A methionine on one strand of the target, a methionyl-tRNA formyltransferase from an Actinomycetes bacterium, marks the site for this 67-residue minibinder. Beside it lie a loop and a helix bearing both hydrophobic and charged side chains. All structures here are modeled, so every binding effect is a prediction, not a measurement.

Target sequence: MRAVLIAQIVPAVQGLTALLRRHGHEPVALLLTREGAGRYGELETVLREAPAELDIVMPATRDQIAPLLRHYEPDVVFCGGFPWKIPADALAVPKLGVVNGHPSLLPRYRGPSPVAWAIRSGETEVGFTFHRMDAELDTGAILAQGRVPLGEEHSWDELAAKLVGVVDELFPTMLERLERGDPGDAQPEIGASYFSFFEPEYVWIDWAKPAAEIERQVRAWRFHSLVPGDRGALTELDGETVRVLRVSIEPAEGRAIECGDGTIWIVETEPA

Starting binder: GLEPLFLFRYPHQKEGEEKKFYAVPVFKNKDTGKLVVEIKNLDTPDEKTEEVESEEEIEKFIEDFVN

Here is the predicted structure of the unmutated complex.
């Protein structure tokens, strides 16, 4: 199959490119947005580090997507971490349709930051769902789905191996259904949930909360999609605003703080 | 001002050298209706900008810069 990727995360593009090739398919182009490139790194970094065999094109507007796709004549389009709704005319271009990867057990945690919300909510797992993309975000029929256990990961890099493992496991099933023209399994609305960006006040640590809740807040921010200008988790230390990157519920090297149900330790910070 | 139209990564390889990549953003000049093309080497500070009449002139502009 000829494949075009619509994505904005270089490691995900690299991984999907390699995975497609291992299964005997041909990734030919990457479509980027300027917004996406700025969110996950500098534009030059993306252009330099994306797989050398891919053409890379950045449309200025959504209505350029369909003409660019027609140029490449894709059998399939894979989307992941893309901030735009794909226009209906673009969705119709690939012969086998458009497939999105979403890191949740859809229909749970629809929206832009599913891993961050799962951590904030105290979940012990997330998922990964390959689903058909329709005119709505995160609602199309499921082609394959798997569970991803959560430990105490503090960054996307620490979660990456688990995500790659589940994606590798799901990929043959997803491809088989896709190639057969299987419409997939419709998502039920019962049990569906949607979460947008974190509310503005959640950027601040409330030290009156229980230690476990504070720890989840600190970790959740490490996975949250950034809104320009807002990045948690923040606190004041010695009259200065700092970003807290890691806390410990157990005694550790760092600054001890009294919280709602005991002592918590600030282990790592950076300037805000 | 300049209205962005698209950007692409342009590969180029001279004999005996490693493949190089260039960023090529393209704009429309709202005041003249003409195209404005930039080219930047991704490994050096070298870059150039030119206003052109056609897509054919974009190809020549790129070739002159990379060669």
């Amino acid at each position: 199959m000829r494949a075009v990727l619509i994505a904005q995360i270089v490691p995900a593009v690299q991984g999907l490119t390699a995975l497609l090739r291992r299964h005997g398919h041909e990734p030919v182009a990457l479509l980027l947005t300027r917004e996406g490139a700025g969110r996950y790194g500098e534009l030059e970094t993306v252009l330099r580090e994306a797989p050398a065999e891919l053409d890379i094109v950045m449309p200025a507007t959504r209505d350029q997507i369909a003409p660019l796709l027609r140029h490449y004549e894709p059998d399939v389009v894979f989307c992941g971490g893309f901030p735009w709704k794909i226009p209906a005319d673009a969705l119709a271009v690939p012969k086998l349709g458009v497939v999105n990867g979403h890191p949740s057990l859809l229909p749970r945690y629809r929206g832009p930051s599913p891993v961050a919300w799962a951590i904030r909510s105290g979940e012990t797992e997330v998922g990964f769902t390959f689903h058909r993309m329709d005119a709505e975000l995160d609602t199309g029929a499921i082609l394959a789905q798997g569970r991803v256990p959560l430990g105490e990961e503090h960054s996307w890099d620490e979660l990456a191996a688990k995500l790659v493992g589940v994606v590798d496991e799901l990929f043959p099933t997803m491809l088989e259904r896709l190639e057969r023209g299987d419409p997939g399994d419709a998502q039920p609305e019962i049990g569906a949930s949607y979460f947008s960006f974190f509310e503005p006040e959640y950027v601040w640590i409330d030290w009156a909360k229980p230690a476990a809740e504070i720890e989840r807040q600190v970790r959740a921010w490490r996975f949250h999609s950034l809104v320009p200008g807002d990045r948690g988790a923040l606190t004041e230390l010695d009259g200065e605003t700092v970003r807290v990157l890691r806390v410990s519920i157990e005694p550790a090297e760092g600054r001890a703080i009294e919280c709602g149900d005991g002592t918590i330790w600030i282990v790592e910070t950076e300037p805000a | 001002g300049l209205e962005p139209l698209f950007l692409f990564r342009y590969p180029h390889q001279k004999e005996g050298e490693e493949k190089k990549f260039y960023a090529v953003p393209v704009f429309k000049n709202k005041d003249t209706g003409k195209l404005v093309v930039e080219i930047k080497n991704l490994d050096t500070p070298d870059e150039k900008t030119e206003e052109v009449e056609s897509e054919e002139e974009i190809e020549k502009f790129i070739e002159d810069f990379v060669n």

The binder's first strand pairs with the target's Ile56 and Met58, while a binder loop meets Leu47 and Arg48 on the helix. Each candidate is made from the template, the best design so far. Changed residues always belong to the binder, and the residues they touch belong to the target.

## Candidate 1

Leu5Met and Leu7Met alter the first strand. Leu5 hydrogen-bonds through its backbone to Gln64, while Leu7 rests on Leu47 and Met58 and pairs with the latter's backbone. This variant is predicted to bind worse. It has no reliable placement, and neither methionine can be blamed alone.

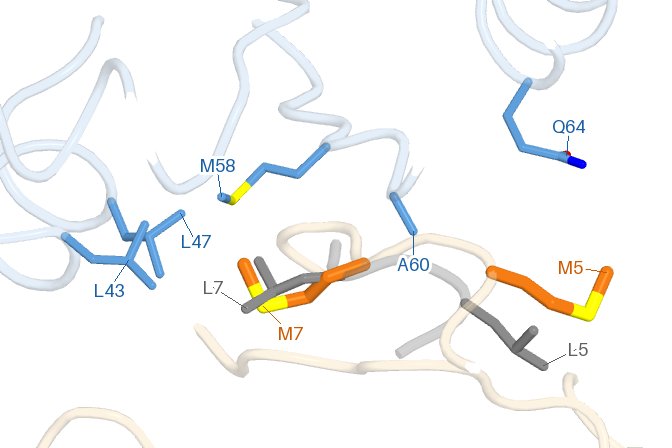
Leu7Met and Leu5Met near target Leu47, Met58 and Gln64, with old side chains gray, new ones orange and target residues blue. These views use one predicted model apiece and draw its polar contacts as dashes; the text counts only contacts that most of the models share.

## Candidate 2

Phe6Ile replaces a first-strand ring that only grazes Met58 and Ala60. Versus the template, this is predicted to be the stronger binder, and it becomes the new template. Ile6 settles against Val57 and Leu68. Its branched side chain favors strands and probably fits this hydrophobic spot more snugly.

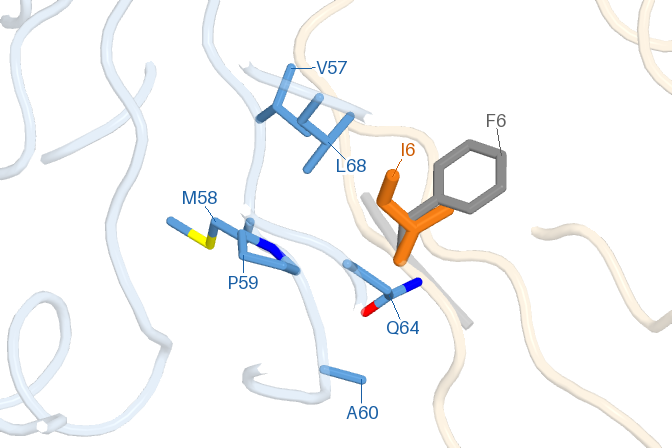
Phe6Ile with target Val57, Met58, Ala60 and Leu68.

## Candidate 3

Leu7Tyr alters the contact with Leu47 and Met58. Leu42Ile alters a loop residue that touches Glu44 and Leu47 and hydrogen-bonds through its backbone to Arg48. With both changes, the modeled complex is far less stable. Yet Tyr7 additionally reaches Arg34 and Leu43, Ile42 trades Glu44 for packing on Arg48, and binder Asp43 gains a salt bridge to Arg48. These contacts do not explain the loss.

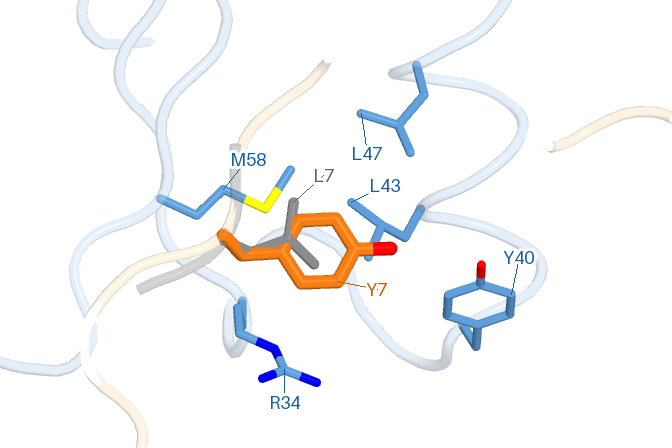
Leu7Tyr among target Arg34, Leu43, Leu47 and Met58.

## Candidate 4

Leu5Val shortens a residue whose backbone bonds to Ala60 and Gln64, and Glu53Asp shortens a loop residue with no lasting target contact. The pair is predicted to bind better and is carried forward. Val5 keeps only the Gln64 bond, and Asp53 stays out of contact. Valine's preference for strands might help, but the interface offers no clear reason.

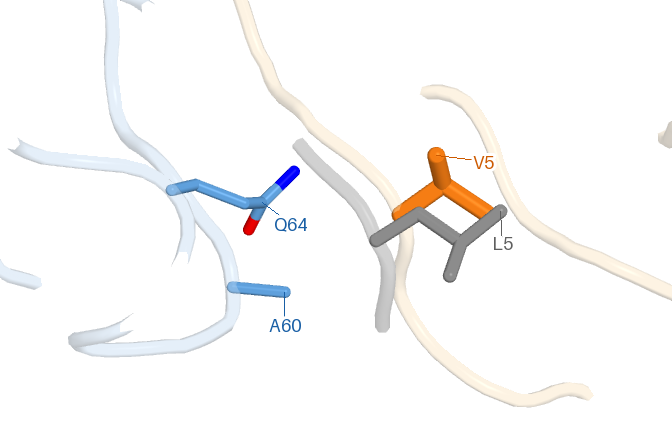
Leu5Val beside target Ala60 and Gln64.

## Candidate 5

This candidate combines Pro4Val, Leu7Tyr, Arg9Tyr and Phe21Tyr. Pro4 brushes Ala60, Leu7 lies on Leu47 and Met58, and second-strand Phe21 covers Ala52. Arg9 hydrogen-bonds to the backbones of Leu47, Ala50, Pro51 and Leu54, leans on Leu47 and Ile56, and pairs with Ile56. Against the template, predicted binding is far weaker. No convincing pose emerges, plausibly in part because tyrosine cannot donate arginine's several hydrogen bonds.

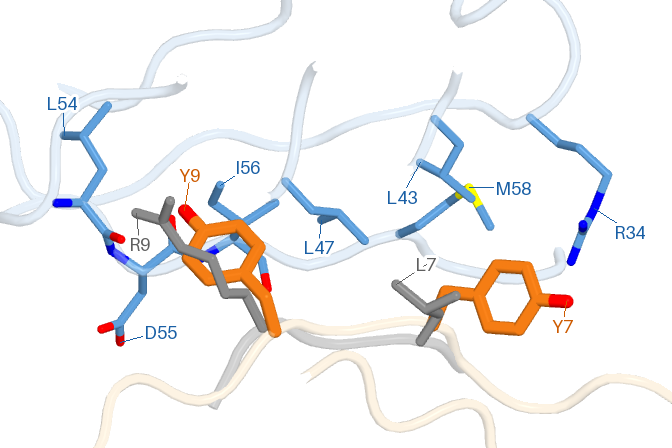
Arg9Tyr and Leu7Tyr, laid onto the earlier pose, near target Leu47, Leu54, Ile56 and Met58.

## Candidate 6

Leu7Ile, Phe21Thr and Leu42Phe reshape the contacts with Met58, Ala52 and Leu47, while Lys40Met alters a third-strand residue just within reach of Glu44. Assuming all four, the complex is expected to be much less stable. Its arrangement is uncertain, and several hydrophobic contacts may be disturbed at once.

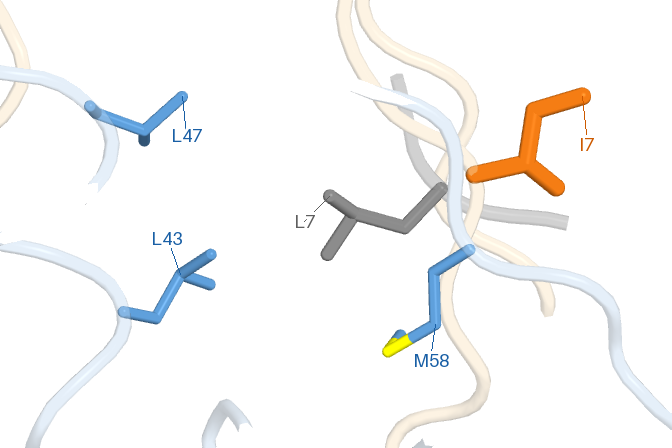
Leu7Ile with target Leu43, Leu47 and Met58.

## Candidate 7

Phe21Met removes the ring on Ala52, and Lys40Arg keeps a positive charge near Glu44. The prediction is much worse binding. The binder finds no dependable position, perhaps because flexible methionine replaces a flat ring poorly, though the changes are not separated.

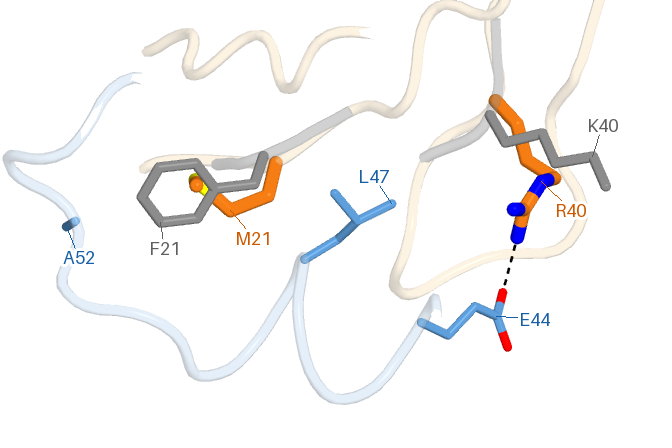
Lys40Arg and Phe21Met with target Glu44, Leu47 and Ala52.

## Candidate 8

Leu7Met and Phe8Met replace strand neighbors, the first lying on Leu47 and Met58, the second skimming Ile56 and Val57. Compared with the template, this is predicted to be a far weaker binder. The model cannot place it confidently; two flexible side chains may leave the pairing strand less well organized.

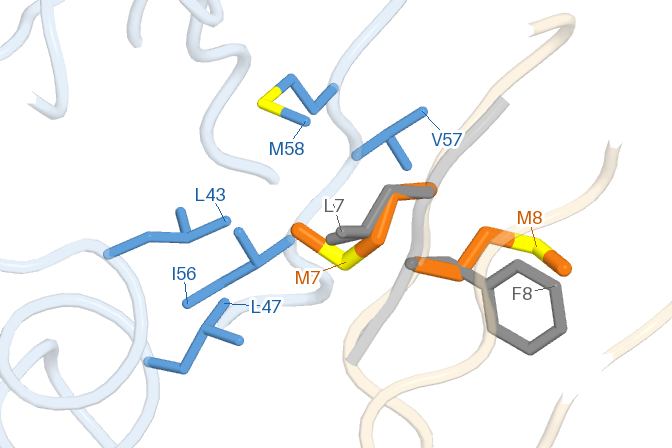
Leu7Met and Phe8Met near target Leu47, Ile56, Val57 and Met58.

## Candidate 9

Leu42Asn alters the loop residue that rests on Leu47 and bonds through its backbone to Arg48. With this single change, the modeled complex is far less stable. No trustworthy pose remains. Asparagine is similar in size but polar, which suggests that leucine's hydrophobic fit against the helix matters.

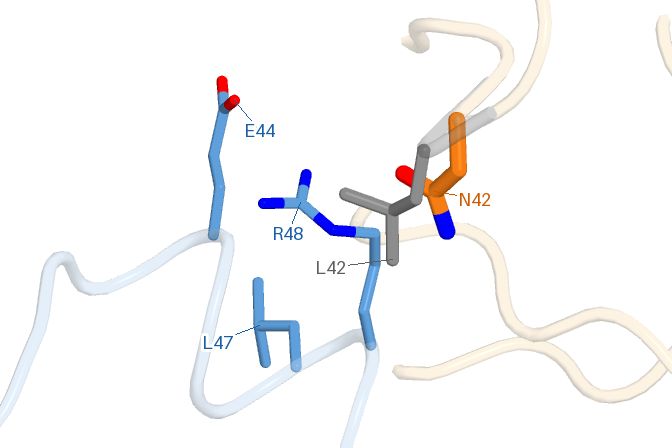
Leu42Asn, laid onto the earlier pose, beside target Glu44, Leu47 and Arg48.

## Candidate 10

Ile6Phe restores the ring at the position touching Val57. Leu7Arg and Leu42Arg replace the leucines on Leu47, and Arg9Gln shortens the side chain bonded to the target's loop. The variant is predicted to bind far worse. Its placement is unresolved, and charges against a hydrophobic patch are one likely cost.

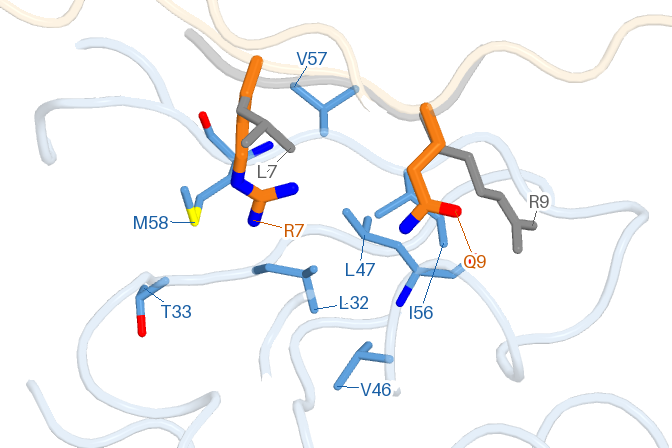
Arg9Gln and Leu7Arg, laid onto the earlier pose, near target Leu47, Ile56 and Met58.

## Candidate 11

Pro4Met and Lys19Met alter light contacts with Ala60 and Ala52, while Leu7Tyr and Arg9Ser alter the residues paired with Met58 and Ile56. Versus the template, expected binding is much weaker. There is no credible pose, and serine is probably too short to span the backbone groups that arginine reaches.

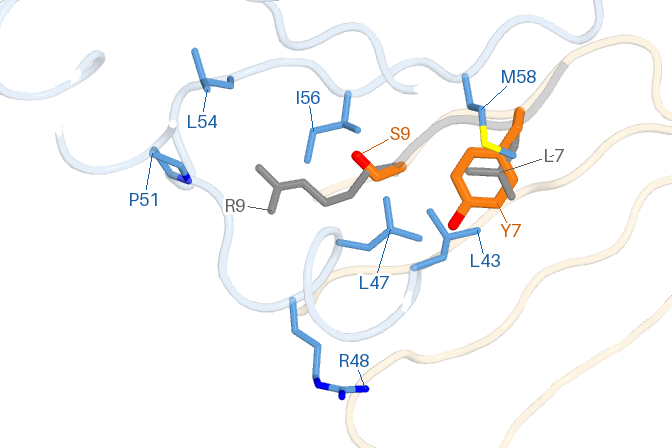
Arg9Ser and Leu7Tyr, laid onto the earlier pose, near target Leu47, Pro51, Leu54 and Met58.

## Candidate 12

Arg9Lys keeps the charge beside the target's loop backbone, and Leu42Phe enlarges the residue on Leu47. Given both, the complex is predicted to be far less stable. The pose is uncertain. Lysine lacks arginine's broad, flat array of hydrogen-bond donors, although the phenylalanine could equally be responsible.

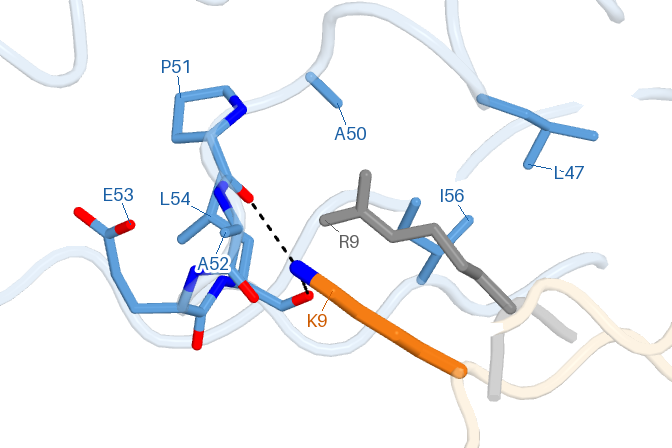
Arg9Lys with target Leu47, Ala50, Pro51, Leu54 and Ile56.

## Candidate 13

Phe8Leu trims the residue skimming Ile56 and Val57, and Leu42Val trims the one on Leu47. Modeled binding is much worse. No reliable pose is found, hinting that hydrophobic character without the right reach is insufficient at one or both positions.

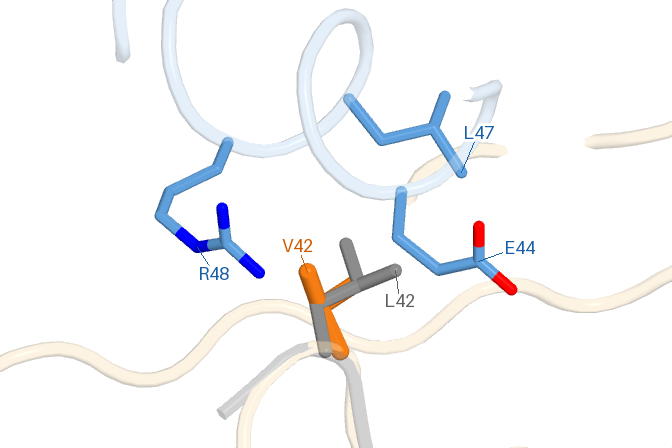
Leu42Val beside target Glu44, Leu47 and Arg48.

## Candidate 14

Pro4Phe and Val5Leu alter the strand where it brushes Ala60 and bonds to Gln64. Lys40Arg sits near Glu44, and Asn41Ser replaces a residue with no steady contact. Against the template, this is predicted to be about an equally good binder, so the template stays. Phe4 lies on Arg34, Met58 and Ala60, Leu5 regains the Ala60 backbone bond, and Arg40 touches target Tyr40 and forms a salt bridge with Glu44. Ser41 remains out of contact. Why the additions bring no gain is unclear.

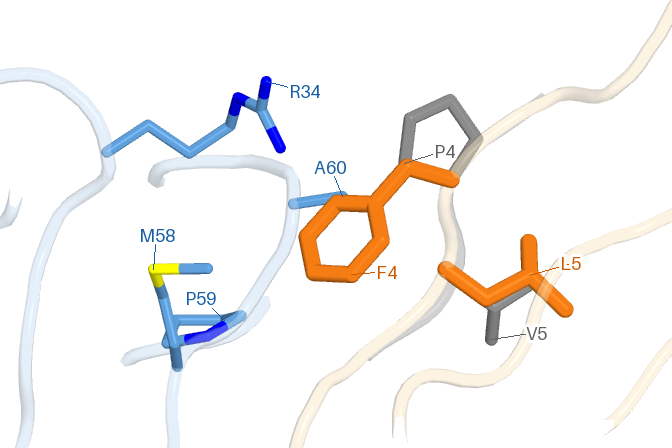
Pro4Phe and Val5Leu with target Arg34, Met58, Pro59 and Ala60.

## Candidate 15

Pro4Leu and Asp43Tyr alter glancing contacts with Ala60 and Arg48, Ile6Tyr alters the contact with Val57, and Arg9Val replaces the side chain bonded to the loop. With these four, the complex is expected to be far less stable. It has no settled pose. Valine's side chain cannot hydrogen-bond, which probably contributes.

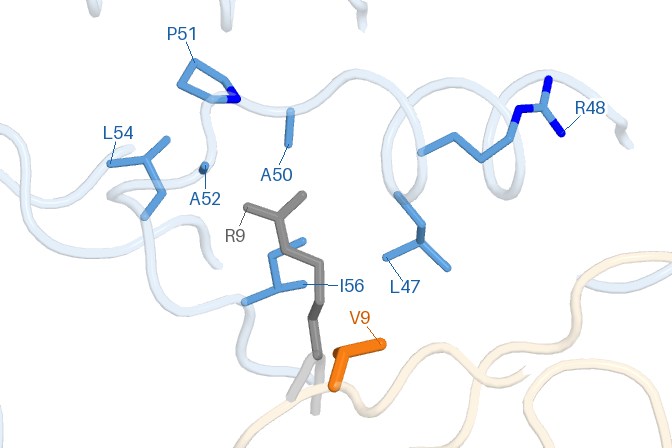
Arg9Val near target Leu47, Ala50, Pro51 and Leu54.

## Candidate 16

Val5Leu, Leu7Phe, Phe21Tyr and Leu42Met alter residues touching Gln64, Met58, Ala52 and Leu47, respectively. This variant is predicted to bind much worse. The model gives no firm placement; reshaping both leucines on Leu47 may be part of the reason.

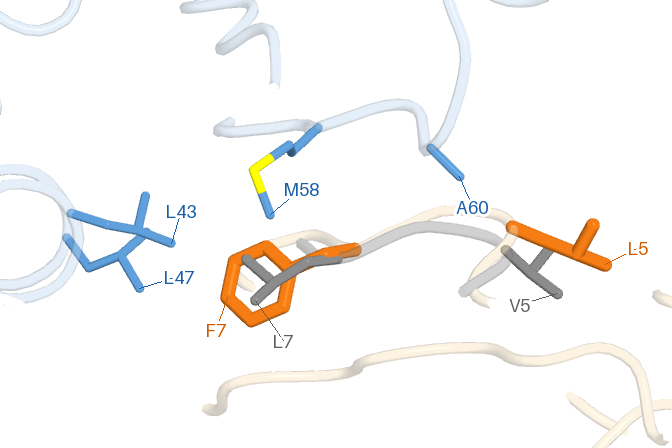
Leu7Phe and Val5Leu near target Leu43, Leu47, Met58 and Ala60.

## Candidate 17

Pro4Ala replaces the proline brushing Ala60, and Phe21Tyr adds a hydroxyl to the ring on Ala52. Relative to the template, predicted binding is far weaker. Ala4 grazes Arg34 and Ala60, Tyr21 still covers Ala52, and binder Leu7 gains contact with Leu43. Nothing in these contacts accounts for the drop.

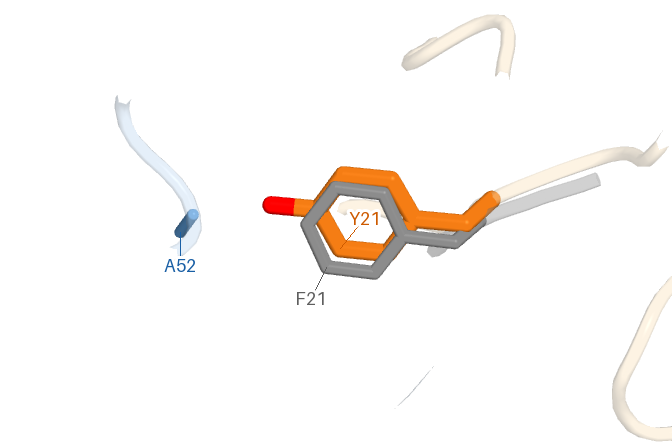
Phe21Tyr against target Ala52.

## Candidate 18

Pro4Phe, Val5Leu and Lys40Arg, at positions touching Ala60, Gln64 and Glu44, come with Pro25Met, a second-strand position with no lasting target contact. Assuming all four, the modeled complex is more stable, and this becomes the template. Phe4 spreads over Arg34, Met58 and Ala60, Leu5 trades the Gln64 bond for pairing with Ala60, and Arg40 hardly reaches Glu44.

Candidate 14 shares three of these changes and only ties, so the difference lies in adding Pro25Met or keeping Asn41. Met25 makes no steady contact, but removing a proline may regularize the binder's sheet.

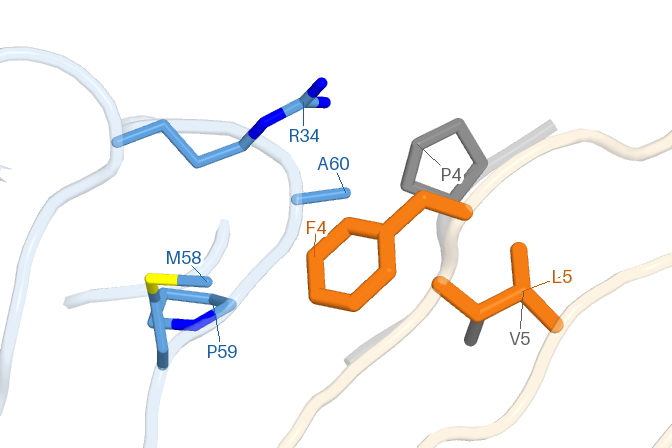
Pro4Phe and Val5Leu beside target Arg34, Met58, Pro59 and Ala60.

## What this target wants

Candidate 18 is the best design overall, with a confidently modeled interface and far better predicted binding than the start. It carries Pro4Phe, Phe6Ile, Pro25Met, Lys40Arg and Glu53Asp, with position 5 back to leucine.

Final binder: GLEFLILFRYPHQKEGEEKKFYAVMVFKNKDTGKLVVEIRNLDTPDEKTEEVDSEEEIEKFIEDFVN

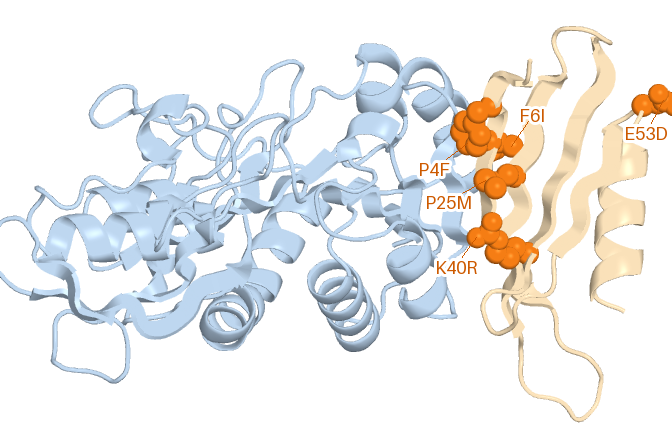
The final complex, with the target pale blue, the binder pale orange and side chains that differ from the start as orange spheres.

The predictions favor a binder strand that pairs through positions 5, 7 and 9 with the target's Ala60, Met58 and Ile56. Position 6 prefers isoleucine to phenylalanine against Val57, which binder Phe8 also touches. Position 5 accepts leucine or valine, and a ring fits at position 4, though its own benefit is not isolated.

They also favor keeping leucines at 7 and 42 against target Leu47, arginine at 9 to bond with the loop backbone, and phenylalanine at 21 over Ala52. Every candidate altering any of these four fares worse, even with similar side chains, although only Leu42Asn is tested alone. Replacing them is the thing to avoid, especially with polar or charged groups against Leu47, and added contacts or salt bridges are no assurance of better predicted binding.